Mutating a minibinder against a Gcp-like domain

The binder covered a mostly helical surface of a Gcp-like domain-containing protein from the unclassified Microgenomates group, laying five strands across hydrophobic side chains and the polar residues beside them. The structures, and each verdict on whether binding rose, fell or held, came from computation and were not measured.

Target sequence: MRLYLDTSDNQKTVVGIDGKRKIYRYESAREQNVLAAISETFKKQKITIADITSVEVVTGPGSFTGLRVGVSIVNALSYALKVSVNGRPAGSLIMPTYGKKPNIQSR

Starting binder, 76 residues: MKRRRRFSLKLYAEEDEDESMELELELEIVEDDEENAVYRVRARKKNSKGRILIVTVTFDGDSVSVEIEEEEEEEQ

Computed backbone of the complex, before any changes:
């Protein structure tokens, strides 16, 4: 299954599984909880993290805070689960589009 | 004065009779000021063989880094 994550608006989180998407809305950026949104979506669709074989994440344009949270989570998932992100091989760091050139270091 | 916000999620998957996976995610946001927030995600994965993989992704300013640590539980 493909996980979709859009946190580009820091007052909502969109989580999708194979094209079925859920939107989570918050009153402020401080209340954005991307991990809770992922957990709730998995529970409602009765899937496990092992069912995910690829990830798609929105990298921008959008909120600095929202994008960094979403991309950080997806990068961690890519390394931990060995799944592709945005069509790139597992372990490829994904950067927000607002930022600087990629600085990929793994030692 | 720094503000710390922490979010966590624990996920479990059982794939086969001999295979299982536990994944714990922790997101920490440390804001020194509006421009200097640090975002850290720690993913701790434990597989059925007792192998623990810890991946830490840190966004600090416009930089990202990844730290990878592997551990194994006792075999005896």

All mutations were in the binder. Each step began from the best design so far, and only predicted improvements were carried forward.

Step 1, S8T+F59S, was predicted to be tolerated. Binder Phe59 had rested against target Val71, Ser72, Met95 and Pro96. Serine gave up that packing but hydrogen-bonded to target Arg68, which may have compensated. Binder position 8 only grazed the target either way.

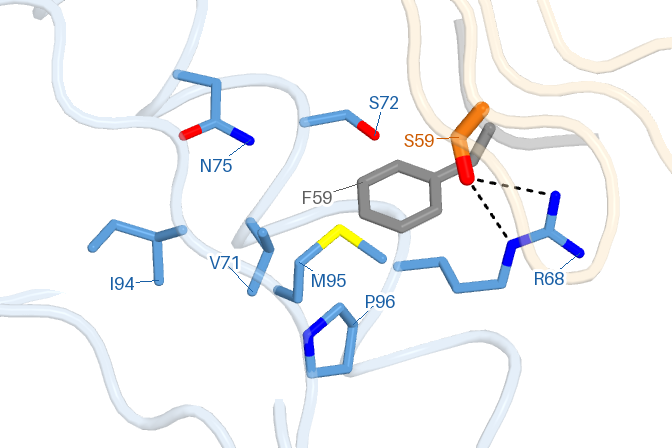
F59S near target Arg68, Val71, Met95 and Pro96, with the old side chain gray, the new one orange and target residues blue. In every panel, a dashed line is a polar contact in that particular model; the text follows the consensus of the predictions, so the two can differ.

In step 2, S65E+I68V left predicted binding about the same. The smaller valine still reached target Tyr79, and binder position 65 made no lasting contact as either residue.

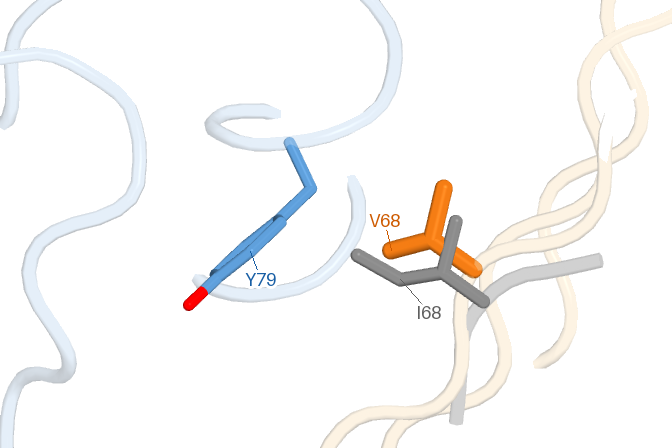
I68V beside target Tyr79.

Step 3, A37S+Y39V, was predicted to improve binding. Binder Ala37 had hardly reached the target, whereas serine hydrogen-bonded to target Thr65 and Arg68. Binder Val39 lost the tyrosine's bond to target Thr65 but still packed against target Arg68 and Val69. Serine seemingly took over the polar role, although neither mutation was tested alone. Both were kept.

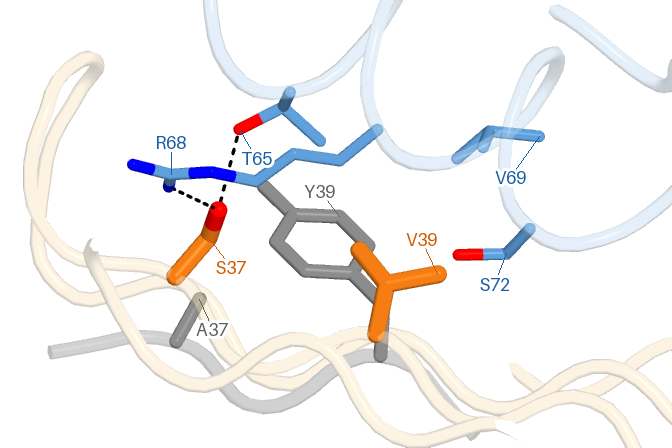
A37S and Y39V with target Thr65, Arg68 and Val69.

F7L+K45Q+F59Y+G61A, step 4, was predicted to impair binding. Binder Leu7 lacked the phenylalanine's contact with target Leu35, and binder Tyr59 no longer lay against target Val71 and Ser72. The other mutated positions retained their hydrogen bonds, so thinner packing was a plausible cause.

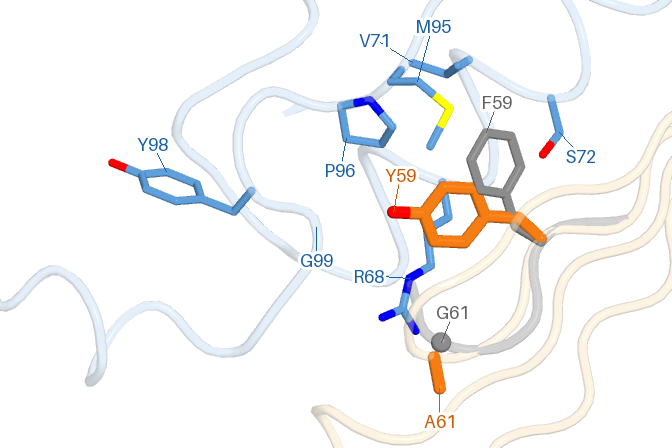
F59Y and G61A near target Arg68, Val71, Met95 and Pro96.

Step 5 introduced L11D+L27N+E31R+E35L and was predicted to be severely damaging. No reliable bound arrangement emerged. Binder Leu11 and Leu27 had covered target Ile49, Leu35 and Val69, greasy partners that probably suit aspartate and asparagine poorly. The replaced glutamates had also contacted target Phe64, Thr65 and Arg68, so the cause remained open.

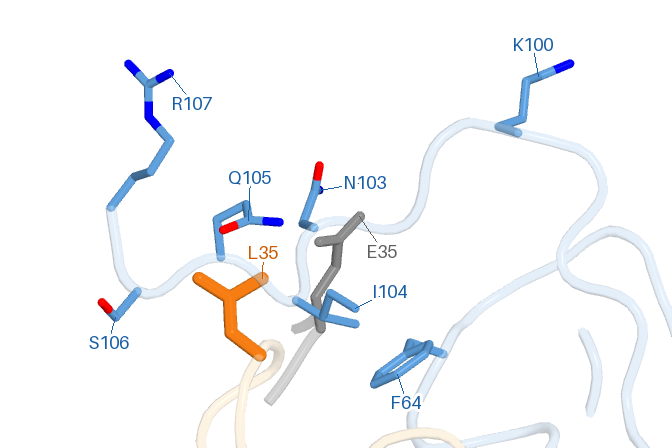
E35L with target Phe64 and Ile104.

For step 6, E15D+S37F, the prediction was impaired binding. Binder Phe37 lay against target Phe64, Thr65 and Arg68 but could not make serine's side-chain hydrogen bonds. Since binder position 15 had no persistent contact, losing that hydroxyl was the likelier explanation.

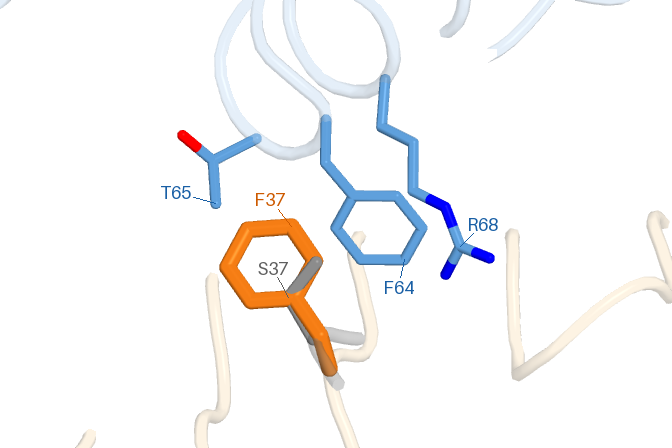
S37F beside target Phe64, Thr65 and Arg68.

Step 7, S8M+A13N+I29D+D33Y, was predicted to be damaging. Binder Asp29 lost the isoleucine's packing against target Val69, and binder Asn13 only brushed target Ala50, where alanine had packed. Polar groups probably fitted these nonpolar spots badly, and the new methionine and tyrosine added no firm contacts.

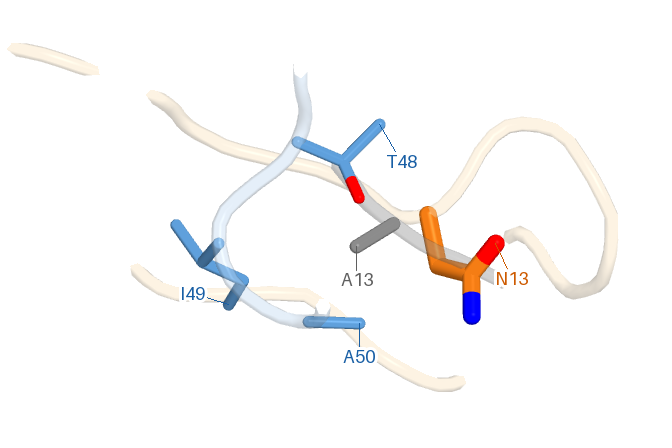
A13N near target Thr48, Ile49 and Ala50.

In step 8, R3H+L25Y was predicted to impair binding greatly, and the binder could not be placed with confidence. Binder Leu25 had sat against target Leu35 and Leu77, where a larger ring bearing a hydroxyl may not fit. Binder Arg3 had touched target Arg30 despite their like charges, so its replacement could also have mattered.

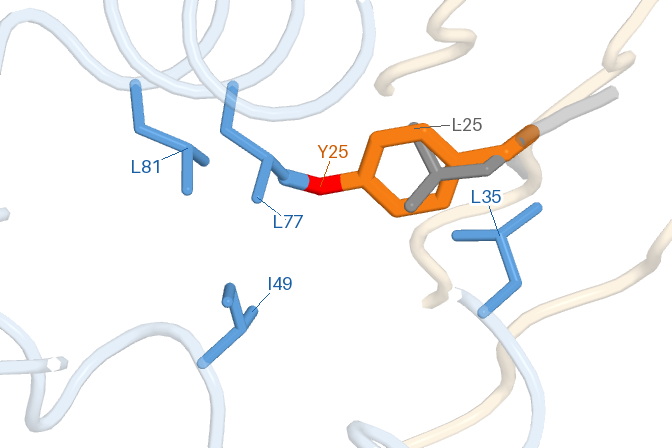
L25Y among target Leu35, Ile49, Leu77 and Leu81.

Step 9, R5D+M21Q+A43L+F59W, was predicted to be damaging. Binder Asp5 lost the arginine's hydrogen bonds to the backbone of target Ala29 and Arg30, and binder Gln21 let go of target Ala50 and Leu81. Binder Trp59 bonded to target Ser72 but left target Val71. New packing by binder Leu43 on target Ala76, Leu77 and Ala80 apparently did not offset these losses.

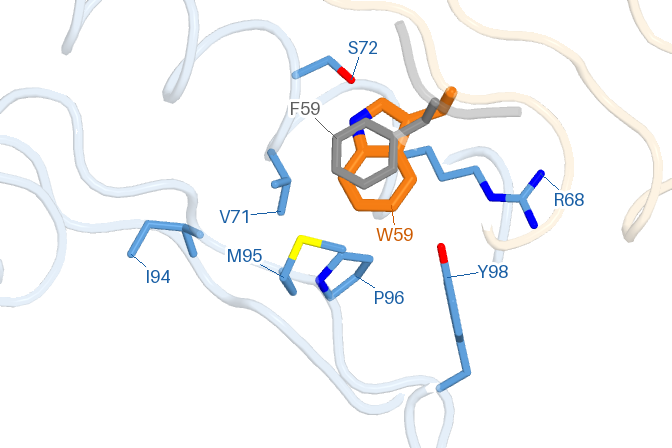
F59W with target Arg68, Ser72, Met95 and Pro96.

F7Y+G61L, in step 10, was predicted to be tolerated. Binder Tyr7 preserved the ring's contacts with target Asn33 and Leu35 and bonded to the backbone of target Gln32, while binder Leu61 reached target Ile104. These additions brought no clear benefit, and neither mutation was kept.

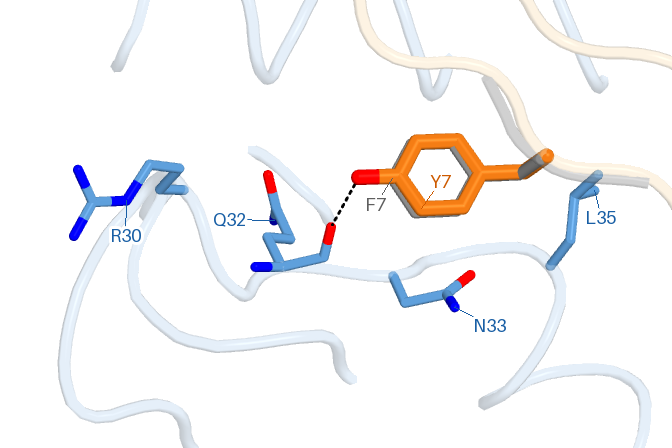
F7Y beside target Gln32, Asn33 and Leu35.

Step 11, F7V+V64W, was predicted to impair binding. The shorter binder Val7 lost target Asn33. Binder Trp64 kept target Leu93 and Met95 and extended to target Val71, Ser72 and Asn75, but binder Val57 lost its contact with that serine, hinting at crowding.

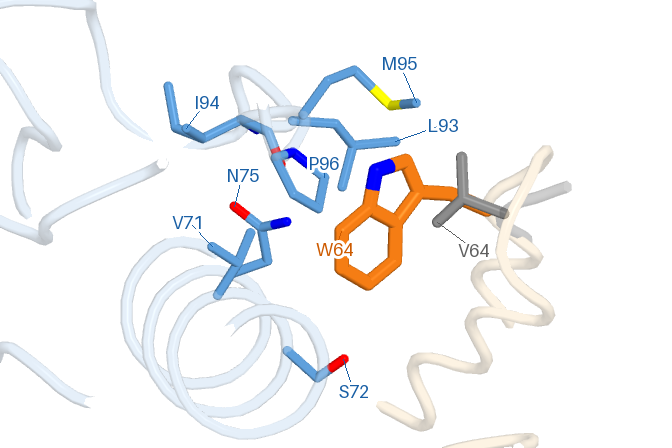
V64W among target Val71, Ser72, Asn75, Leu93 and Met95.

In step 12, F7L+L9D+E35L+D62M was predicted to be damaging. Binder Leu7 no longer packed against target Asn33 and Leu35, and the binder's new Leu35 lost the glutamate's contacts with target Phe64 and Arg68. Binder Asp9 bonded to target Asn33 but put a charge against target Leu35, probably at a cost. Binder position 62 stayed peripheral.

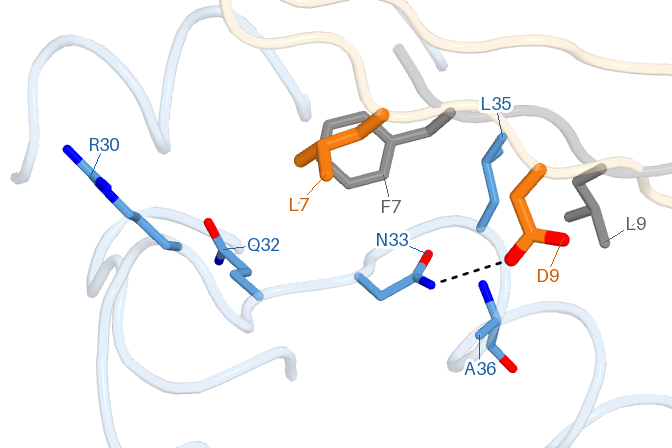
L9D and F7L near target Gln32, Asn33 and Leu35, with the old binder overlaid on the new pose.

Step 13, L25A+F59P, was predicted to impair binding sharply. Binder Ala25 fell short of target Leu77, and binder Pro59 gave up target Val71, Met95 and Pro96. Because serine had been tolerated there without that packing, the likelier problems were a cavity left by the leucine and proline's disruption of strand hydrogen bonding.

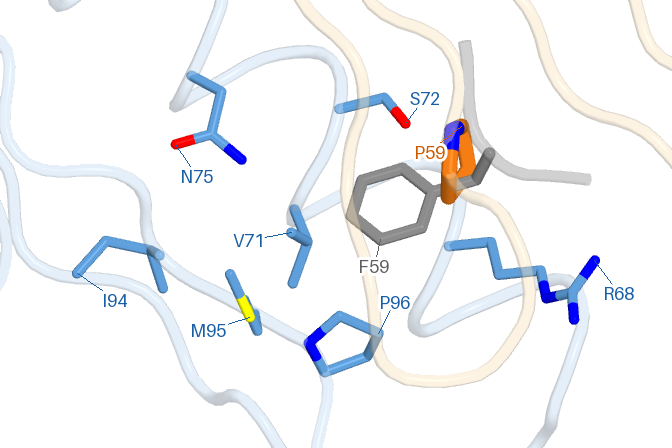
F59P near target Arg68, Val71, Ser72 and Met95.

M21F+E34D+F59L+I68V, step 14, was predicted to be advantageous. Binder Glu34 had only skimmed the target, whereas the shorter aspartate settled into hydrogen bonds with target Ser63, Thr65 and Arg68 and the backbone of target Phe64 and Thr65. A carboxylate suits such a helix start, where backbone NH groups lack partners. Binder Phe21 added target Ile49 to the methionine's contacts, binder Leu59 retained target Arg68, Val71 and Pro96, and binder Val68 stayed on target Tyr79. All four were carried forward, with their individual contributions unresolved.

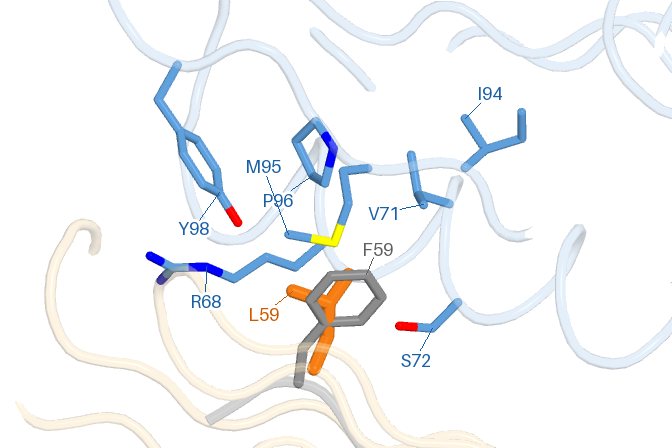
F59L with target Arg68, Val71 and Pro96.

Step 15, S8A+A13L+E14K+D34Y, was predicted to be highly damaging. Binder Tyr34 made no stable contact, so the aspartate's whole network vanished, and binder Ser37 lost its bond to target Thr65. That probably outweighed the new contacts of binder Leu13 and Lys14 with target Ile49 and Thr48, respectively.

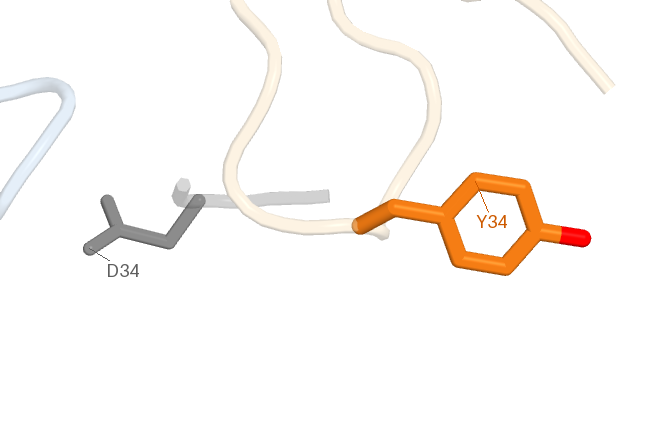
D34Y, with the old binder overlaid on the new pose and no target residue near enough to draw.

In step 16, A43P+L53V was predicted to impair binding severely, leaving no trustworthy model of the complex. Binder Ala43 had only brushed target Ala76 and Ala80, and binder Leu53 had packed against the latter. Such modest contacts explained little, but proline may have distorted the third strand.

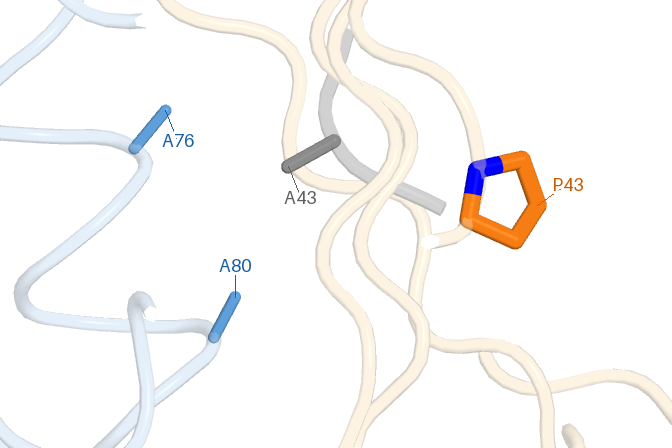
A43P near target Ala76 and Ala80, with the variant overlaid on the earlier design's pose.

Step 17, F21M+D34E+V39Y+L59Y, was predicted to be strongly damaging. Binder Glu34 had the same charge as aspartate yet held none of its contacts, suggesting that length mattered. Binder Met21 lost target Ile49. Binder Tyr39 bonded to target Thr65, and binder Tyr59 to target Asn75 and the backbone of target Ile94, without rescuing the design.

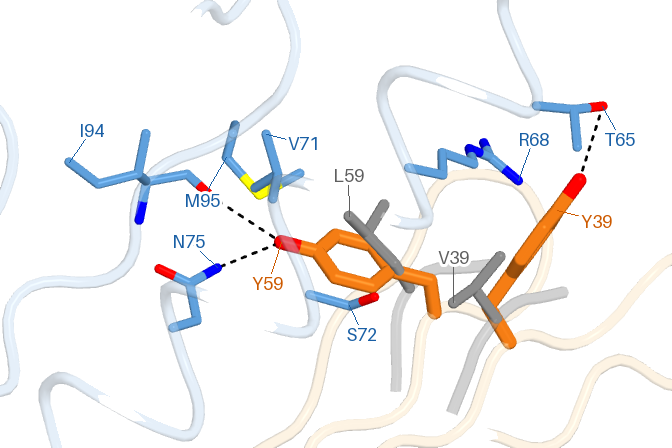
L59Y and V39Y with target Thr65, Arg68, Asn75 and Ile94.

Step 18, K45R+V64L, was predicted to be tolerated. Binder Leu64 covered target Leu93 and Met95 as valine had. Binder Arg45 traded the lysine's packing on target Leu81 for a hydrogen bond to the backbone of target Ala80. Neither was kept.

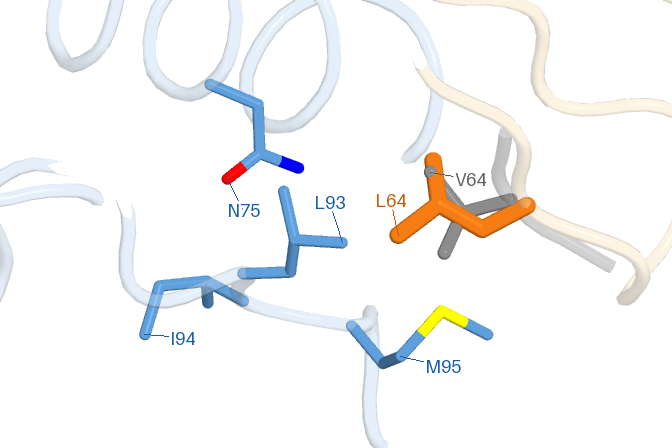
V64L beside target Leu93 and Met95.

The best design overall came from step 14. It carried M21F+E34D+A37S+Y39V+F59L+I68V, had a confidently modelled interface, and was predicted to bind far better than the start.

Final binder: MKRRRRFSLKLYAEEDEDESFELELELEIVEDDDENSVVRVRARKKNSKGRILIVTVTLDGDSVSVEVEEEEEEEQ

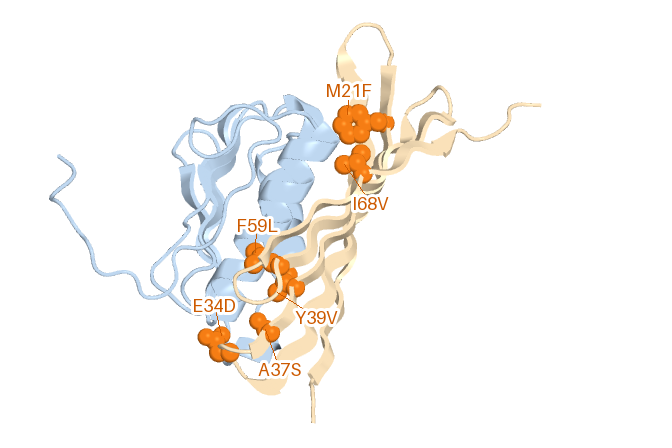
The whole final complex, with the target pale blue, the binder pale orange and side chains that differ from the start as orange spheres.

Against this target, the predictions favored a hydrophobic sheet face with short polar residues at one edge. At that edge, binder Asp34 and Ser37 supplied hydrogen bonds to the target stretch from Ser63 to Arg68, with a compact binder Val39 alongside. On the face, they favored binder leucines at 9, 11, 25 and 27, Ile29 and Phe21 over target Leu35, Ile49, Val69, Leu77 and Leu81, plus an aromatic ring at binder position 7. Medium aliphatic side chains sufficed at binder positions 59, 64 and 68, and position 59 also accepted serine.

The predictions disfavored designs with charged or polar residues in place of the leucines at binder positions 9, 11 and 27, proline within strands, tyrosine or alanine at binder position 25, tyrosine or tryptophan at 59, tryptophan at 64, or larger side chains at 34 and 37. Because mutations always came in groups, these preferences were inferences rather than isolated effects.